Side-chain replacements in a minibinder against a DUF2442 protein

The target was a DUF2442 domain-containing protein from Pseudomonadota, with a binding site assembled from helices, strands and loops.

Target sequence: MSKDHLQLTTVKALTPYNLRLTYADGEVLTVNLQSWIASTKALYPLKNADLFVKAKRGLGGRSVDWADGASVELDLGADNLRNLAIEQSGGIGHERIWNWLHETGLTLEQAALALGISRRMLIYYRDGEKPIPRSVWLACLGWEAVRPVGQSLPQHIPTVREYAALHA

Starting binder, 68 residues: MLKFPIGIFVRVNGKRFNVLPVSEELLALSDEELKAYLWEVFQHIYGEDSDYDEEDFEVFFNINKKYL

Computed backbone of the complex, before any changes:
Amino acid sequence: MSKDHLQLTTVKALTPYNLRLTYADGEVLTVNLQSWIASTKALYPLKNADLFVKAKRGLGGRSVDWADGASVELDLGADNLRNLAIEQSGGIGHERIWNWLHETGLTLEQAALALGISRRMLIYYRDGEKPIPRSVWLACLGWEAVRPVGQSLPQHIPTVREYAALHA
Amino acid sequence: MLKFPIGIFVRVNGKRFNVLPVSEELLALSDEELKAYLWEVFQHIYGEDSDYDEEDFEVFFNINKKYL
Repeated sequence: MSKDHLQLTTVKALTPYNLRLTYADGEVLTVNLQSWIASTKALYPLKNADLFVKAKRGLGGRSVDWADGASVELDLGADNLRNLAIEQSGGIGHERIWNWLHETGLTLEQAALALGISRRMLIYYRDGEKPIPRSVWLACLGWEAVRPVGQSLPQHIPTVREYAALHA
Repeated sequence: MLKFPIGIFVRVNGKRFNVLPVSEELLALSDEELKAYLWEVFQHIYGEDSDYDEEDFEVFFNINKKYL
């Protein structure tokens, strides 16, 4: 049974703005949070080095948590952090595949066929369990570039309004 | 629709998921309405490959809502 790649085992703050993360699958990653902190008001408290160094492993290893013992309490997900670390090292992060599936609306079966890979492998890439080959990402981009208008009848995620109308 | 590090998250069987970015429309829903809607969205994303139980489904925010 594979170790959980989205469960943190250790978290260490490396000032400024870096975290060293170990995951249950044995991966050791460094992630730089400067861009997120600079662009996201909710994260501005992390500009304070005294708070940043208090980064700790969240419950179940699913997040990195910060709290100042007063009004500031926030966390960042282990899966989001892993994706950012992979992107920063030049790899293809799993959120690209997740977003591609959302944007296209393809079912897992349709997407697997479109990319020429197994459904199981597609799920591994979507969830970040396997490194994503650049060729797979290029295939996602290529599929979007060459599909005819209206060829796909994707699954439609209902808007809040549509959901309310269906379940009124 | 892109994953975002801040906003509304769901927890199922001890695992954490992004499903949608936060929006004013979502923040206007009651807790019960938000949970029901996000369960529907979660099923669209993960229902093909997983059999998660609605009773294990929890909605949470990773920061205090006043900062959103």

The target's site included a largely nonpolar patch (W36, T40, A42, L43), a strand carrying the acidic D75, a helix face (E95, W98, N99, H102), and the basic R119 and R126. Every structure here, and every verdict on whether binding rose, fell or held, came from computation rather than measurement.

1. The first design made the replacement P5F in the binder's N-terminal loop, where proline had rested against target W36. When P5F was introduced, the complex was predicted to be tighter. Phenylalanine kept W36 and also reached target T40, L43 and N80, so its broad ring probably covered the patch more fully. Nearby, binder M1 settled against the target helix bearing E95 and N99 as binder K3 left it. This design became the running best.

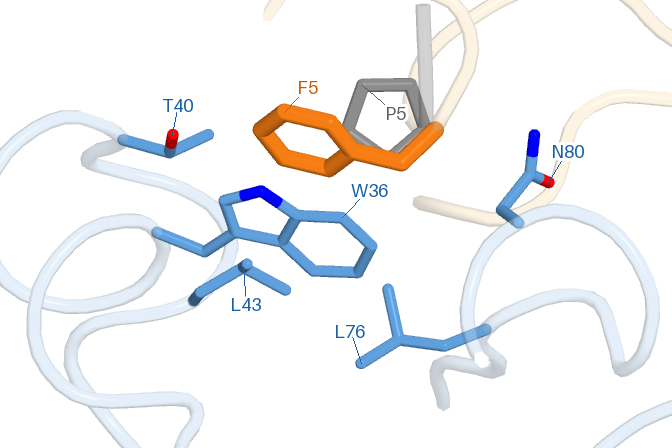
P5F beside target W36, T40, L43, L76 and N80, with the old side chain gray, the new one orange and target residues blue. The close-ups each come from a single predicted structure, whose polar contacts are dashed; the description keeps to bonds found in a majority of the models.

2. F5I put isoleucine in place of the binder ring that touched target W36, T40, L43 and N80. Predicted binding trailed that of the running best by a wide margin. The binder shifted, and I5 only grazed target T40. Hydrophobicity alone was apparently insufficient, perhaps because a short, branched side chain could not span the patch.

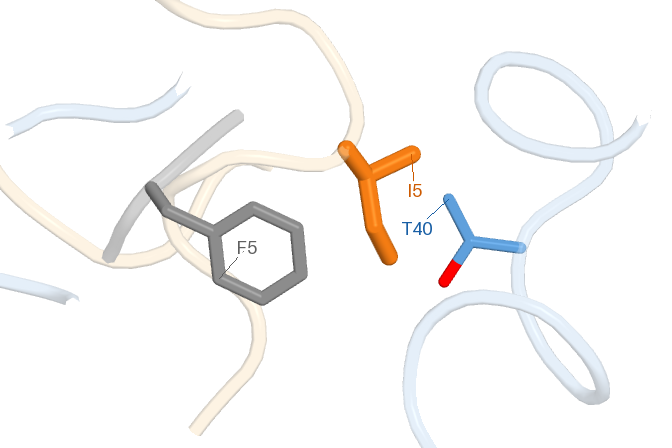
F5I near target T40, with the old binder laid onto the new pose.

3. F4D changed the neighboring binder residue, which lay against target E95, W98 and N99 and hydrogen-bonded through its backbone to target N80. F4D left a far weaker binder in the prediction. No reliable placement emerged, so new contacts could not be read. Exchanging a ring for a negative charge beside target E95 plausibly cost packing and added repulsion.

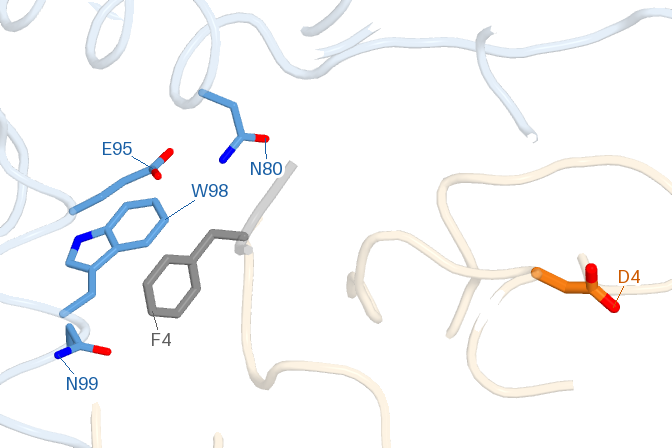
F4D laid onto the earlier pose, beside target N80, E95, W98 and N99.

4. R16K altered the binder's second strand, where arginine formed a salt bridge with target D75 and touched target R62 and G77. With R16K introduced, the modelled complex was much weaker, and the binder's position became uncertain. Lysine preserved the charge, suggesting that arginine's reach and its flat, hydrogen-bonding guanidinium group mattered too.

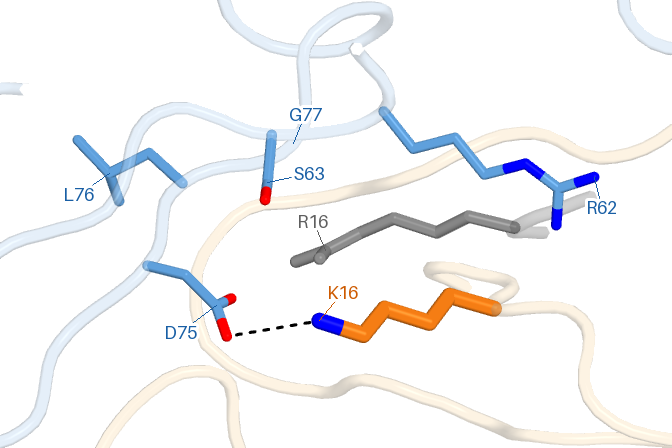
R16K with target R62, S63, D75, L76 and G77.

5. Y46F removed the hydroxyl from a tyrosine in the binder's second helix that leaned on target R126. Computed binding fell far behind that of the running best. The ring still met R126, while the distant binder residues M1 and L2 lost contacts. The hydroxyl may have suited these charged surroundings, but the local contacts did not explain so large a loss.

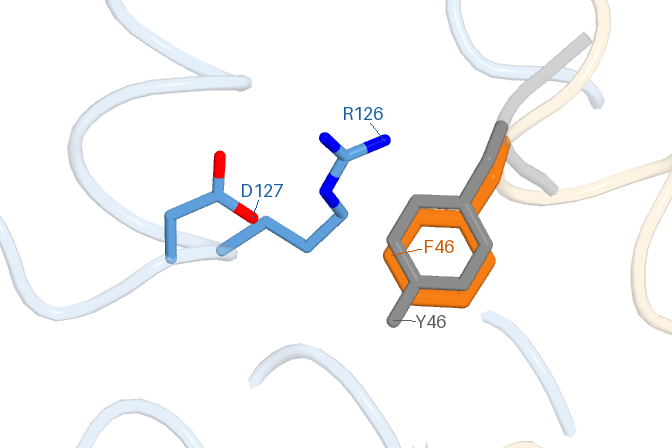
Y46F beside target R126 and D127.

6. K3Y replaced a binder loop lysine that hydrogen-bonded to the backbone of target S39. The replacement left the binder with much lower predicted affinity. Tyrosine merely brushed S39, and binder M1 and L2 lost contacts, although binder N18 and H44 gained some. Lysine's flexible, amine-tipped chain may have helped hold the N-terminal loop in place.

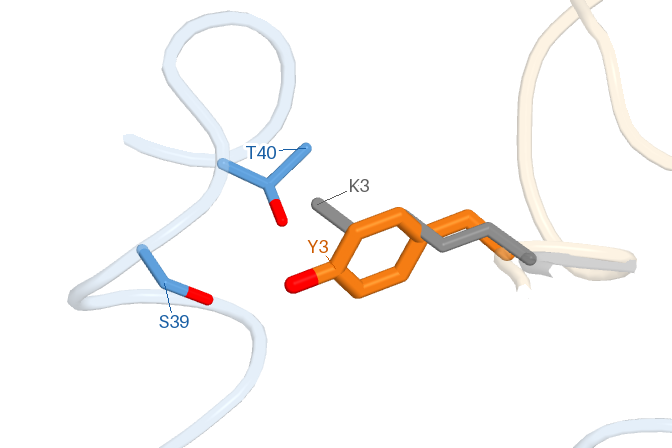
K3Y next to target S39 and T40.

7. F5K placed lysine at the binder position that contacted target W36, T40, L43 and N80. When it was introduced, the complex was computed to be far weaker. The variant had no dependable docking arrangement. A likely reason was the cost of putting a charged group, which prefers water, against a largely nonpolar patch.

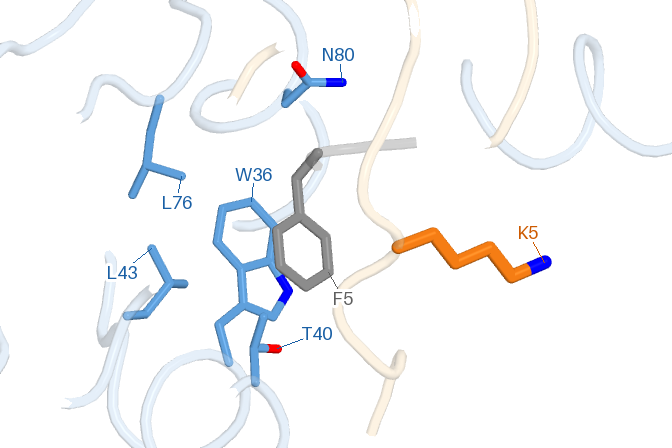
F5K laid onto the earlier pose, among target W36, T40, L43, L76 and N80.

8. F4Y added a hydroxyl to the binder ring lying on target E95, W98 and N99. Predicted binding resembled that of the running best. Tyrosine retained that packing and hydrogen-bonded to the side chain and backbone of target N99, but the backbone bond to target N80 was absent. Gains and losses may have cancelled, and F4 was kept.

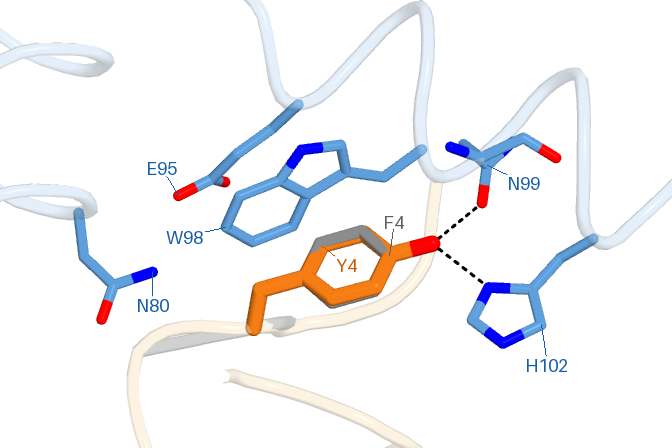
F4Y with target N80, E95, W98, N99 and H102.

9. I63V trimmed one carbon from a residue in the binder's C-terminal loop that sat against target A42. It left the design a stronger predicted binder. Valine still touched A42, and the contacts offered no clear explanation, though the smaller side chain may have fitted more comfortably. The running best now carried both P5F and I63V.

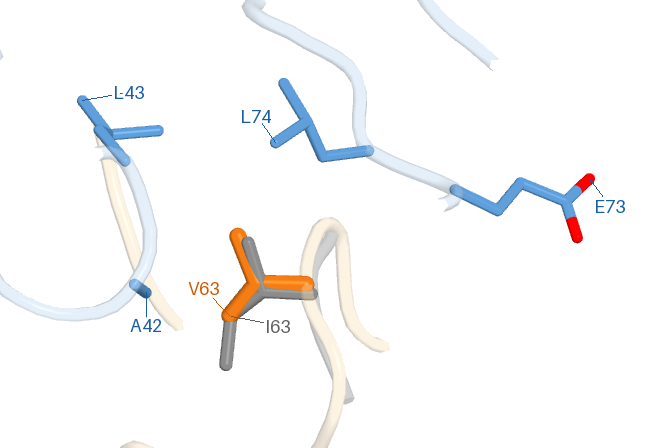
I63V near target A42, L43, E73 and L74.

10. L20Y enlarged a binder loop residue that only skimmed target H102. With tyrosine there, the modelled complex was weaker. Y20 did pack against H102, and binder I45 met target W98, but binder M1 and L2 lost contacts with the same target helix. The local gain seemed to come at the expense of the binder's N-terminus.

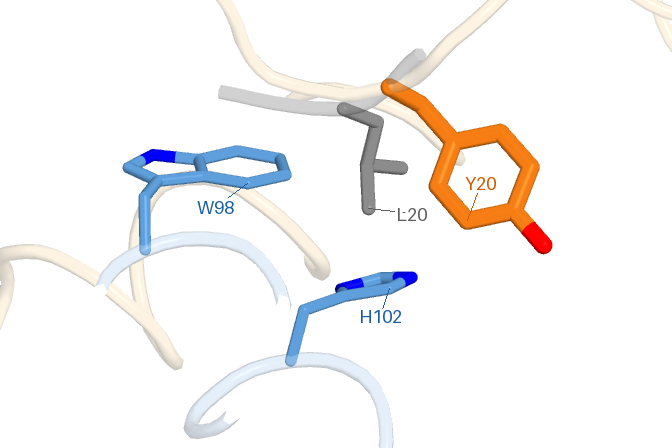
L20Y beside target W98 and H102.

11. F5K was made again, now with V63 in the binder, replacing the ring that covered target W36, T40, L43 and N80. Computed binding trailed that of the running best. This time lysine could be placed against W36 and T40, but it missed L43 and N80. Its slender hydrocarbon stem probably reproduced only part of the ring's packing.

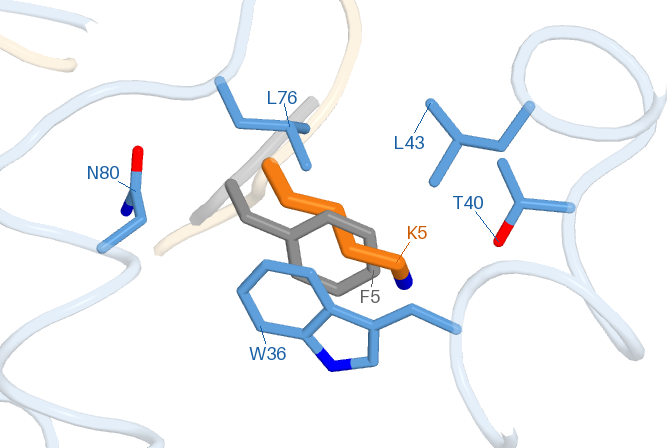
F5K among target W36, T40, L43, L76 and N80.

12. N62H changed a binder loop asparagine that packed against target D75 and hydrogen-bonded to its backbone through both main chain and side chain. N62H left a much weaker predicted binder. The binder moved, those bonds disappeared, and histidine made only glancing contact with target D75, G77 and N80. The compact amide probably matched the strand's edge in a way the bulkier ring could not.

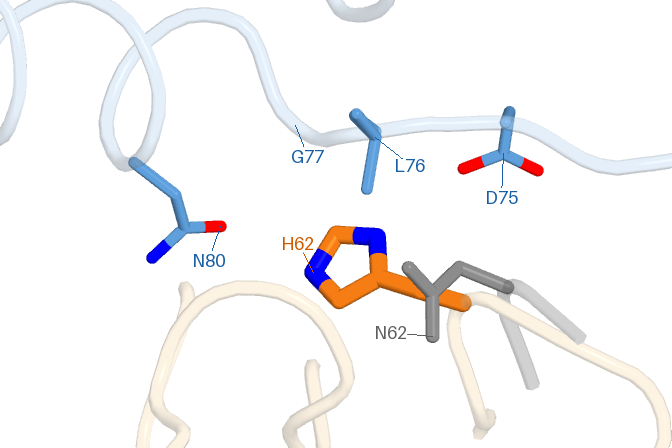
N62H alongside target D75, L76, G77 and N80.

13. V63G removed the binder side chain resting on target A42. Once glycine was introduced, the complex was predicted to be far weaker, with no trustworthy pose. Shortening isoleucine to valine had helped, but glycine presumably gave up the nonpolar contact and loosened the backbone beside binder N62.

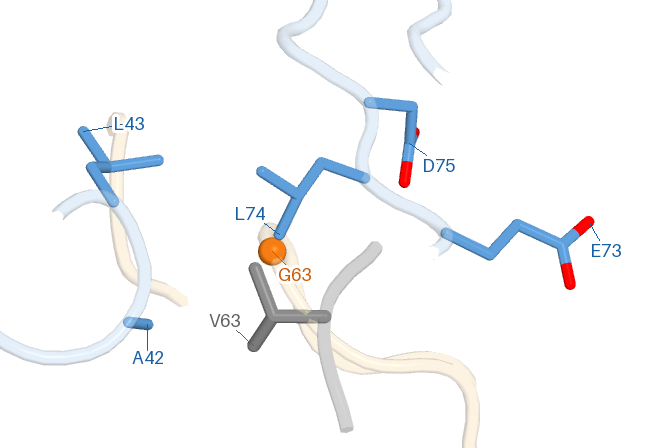
V63G with target A42, L43, E73, L74 and D75.

14. F5L substituted leucine for the binder phenylalanine spanning target W36, T40, L43 and N80. Modelled binding lagged far behind that of the running best. Leucine touched target W36 and L76 but not the ring's other partners, and binder F4 and I6 lost contact with target E95 and T40, respectively. A flat ring seemed to matter both for covering the patch and for seating its neighbors.

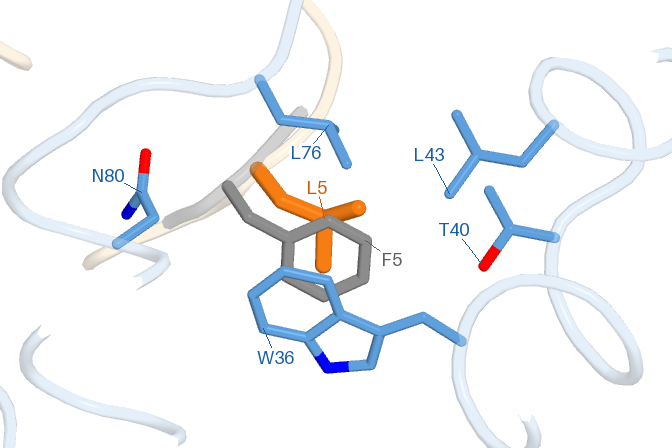
F5L amid target W36, T40, L43, L76 and N80.

15. N64Y altered a residue in the binder's C-terminal loop that had only faint contact with target E73. It left the binder with far lower expected affinity. The binder adopted a different pose, in which Y64 had no consistent partner. The old contact did not explain this, though a bulky ring might have disturbed the adjacent binder residues N62 and V63.

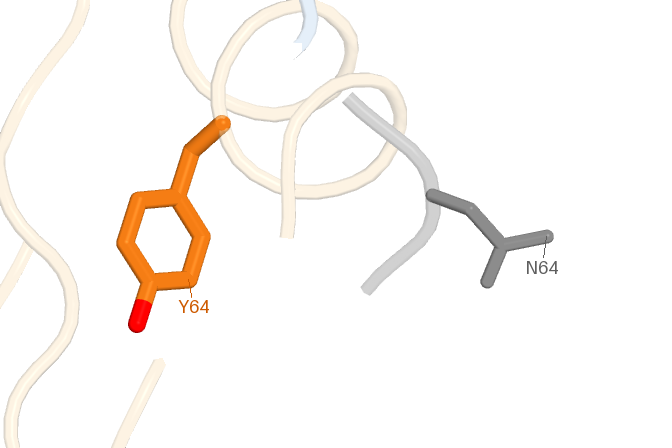
N64Y, with the old binder laid onto the new pose.

16. F4G deleted the binder ring that lay across target E95, W98 and N99. When F4G was introduced, the computed complex was weaker. Glycine kept the backbone hydrogen bond to target N80 but lost the packing, and binder M1 and L2 also lost contacts. The milder penalty than for F4D suggested that aspartate's charge had done harm beyond the loss of the ring.

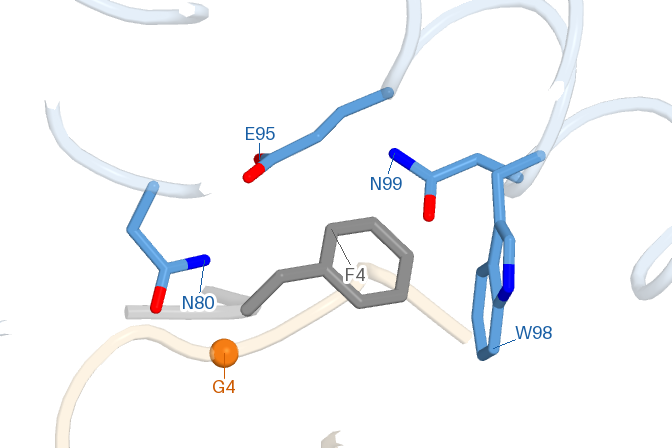
F4G beside target N80, E95, W98 and N99.

The best design overall was design 9, carrying P5F and I63V. It was predicted to bind far better than the start, with a confidently modelled interface.

Final sequence: MLKFFIGIFVRVNGKRFNVLPVSEELLALSDEELKAYLWEVFQHIYGEDSDYDEEDFEVFFNVNKKYL

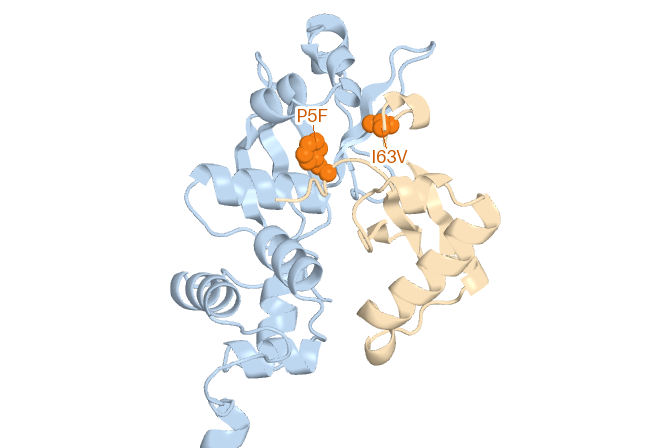
The final complex, with the target pale blue, the binder pale orange and the side chains changed by P5F and I63V as orange spheres.

Against this target, the predictions favor adjacent aromatic residues in the binder's N-terminal loop: phenylalanine at position 5 over target W36, T40, L43 and N80, and phenylalanine or tyrosine at position 4 against target E95, W98 and N99. At binder position 63, facing target A42, they favor a small nonpolar side chain, with valine ahead of isoleucine. They also favor specific polar residues in the binder: R16 and N62 at target D75, K3 at the backbone of target S39, and Y46, with its hydroxyl, beside target R126.

The predictions disfavor aliphatic or positively charged side chains at binder position 5, aspartate at 4, glycine at 4 or 63, and added rings at 3, 20, 62 or 64. They also argue against assuming that similar residues are interchangeable, since the conservative replacements R16K and Y46F both sharply reduced predicted binding.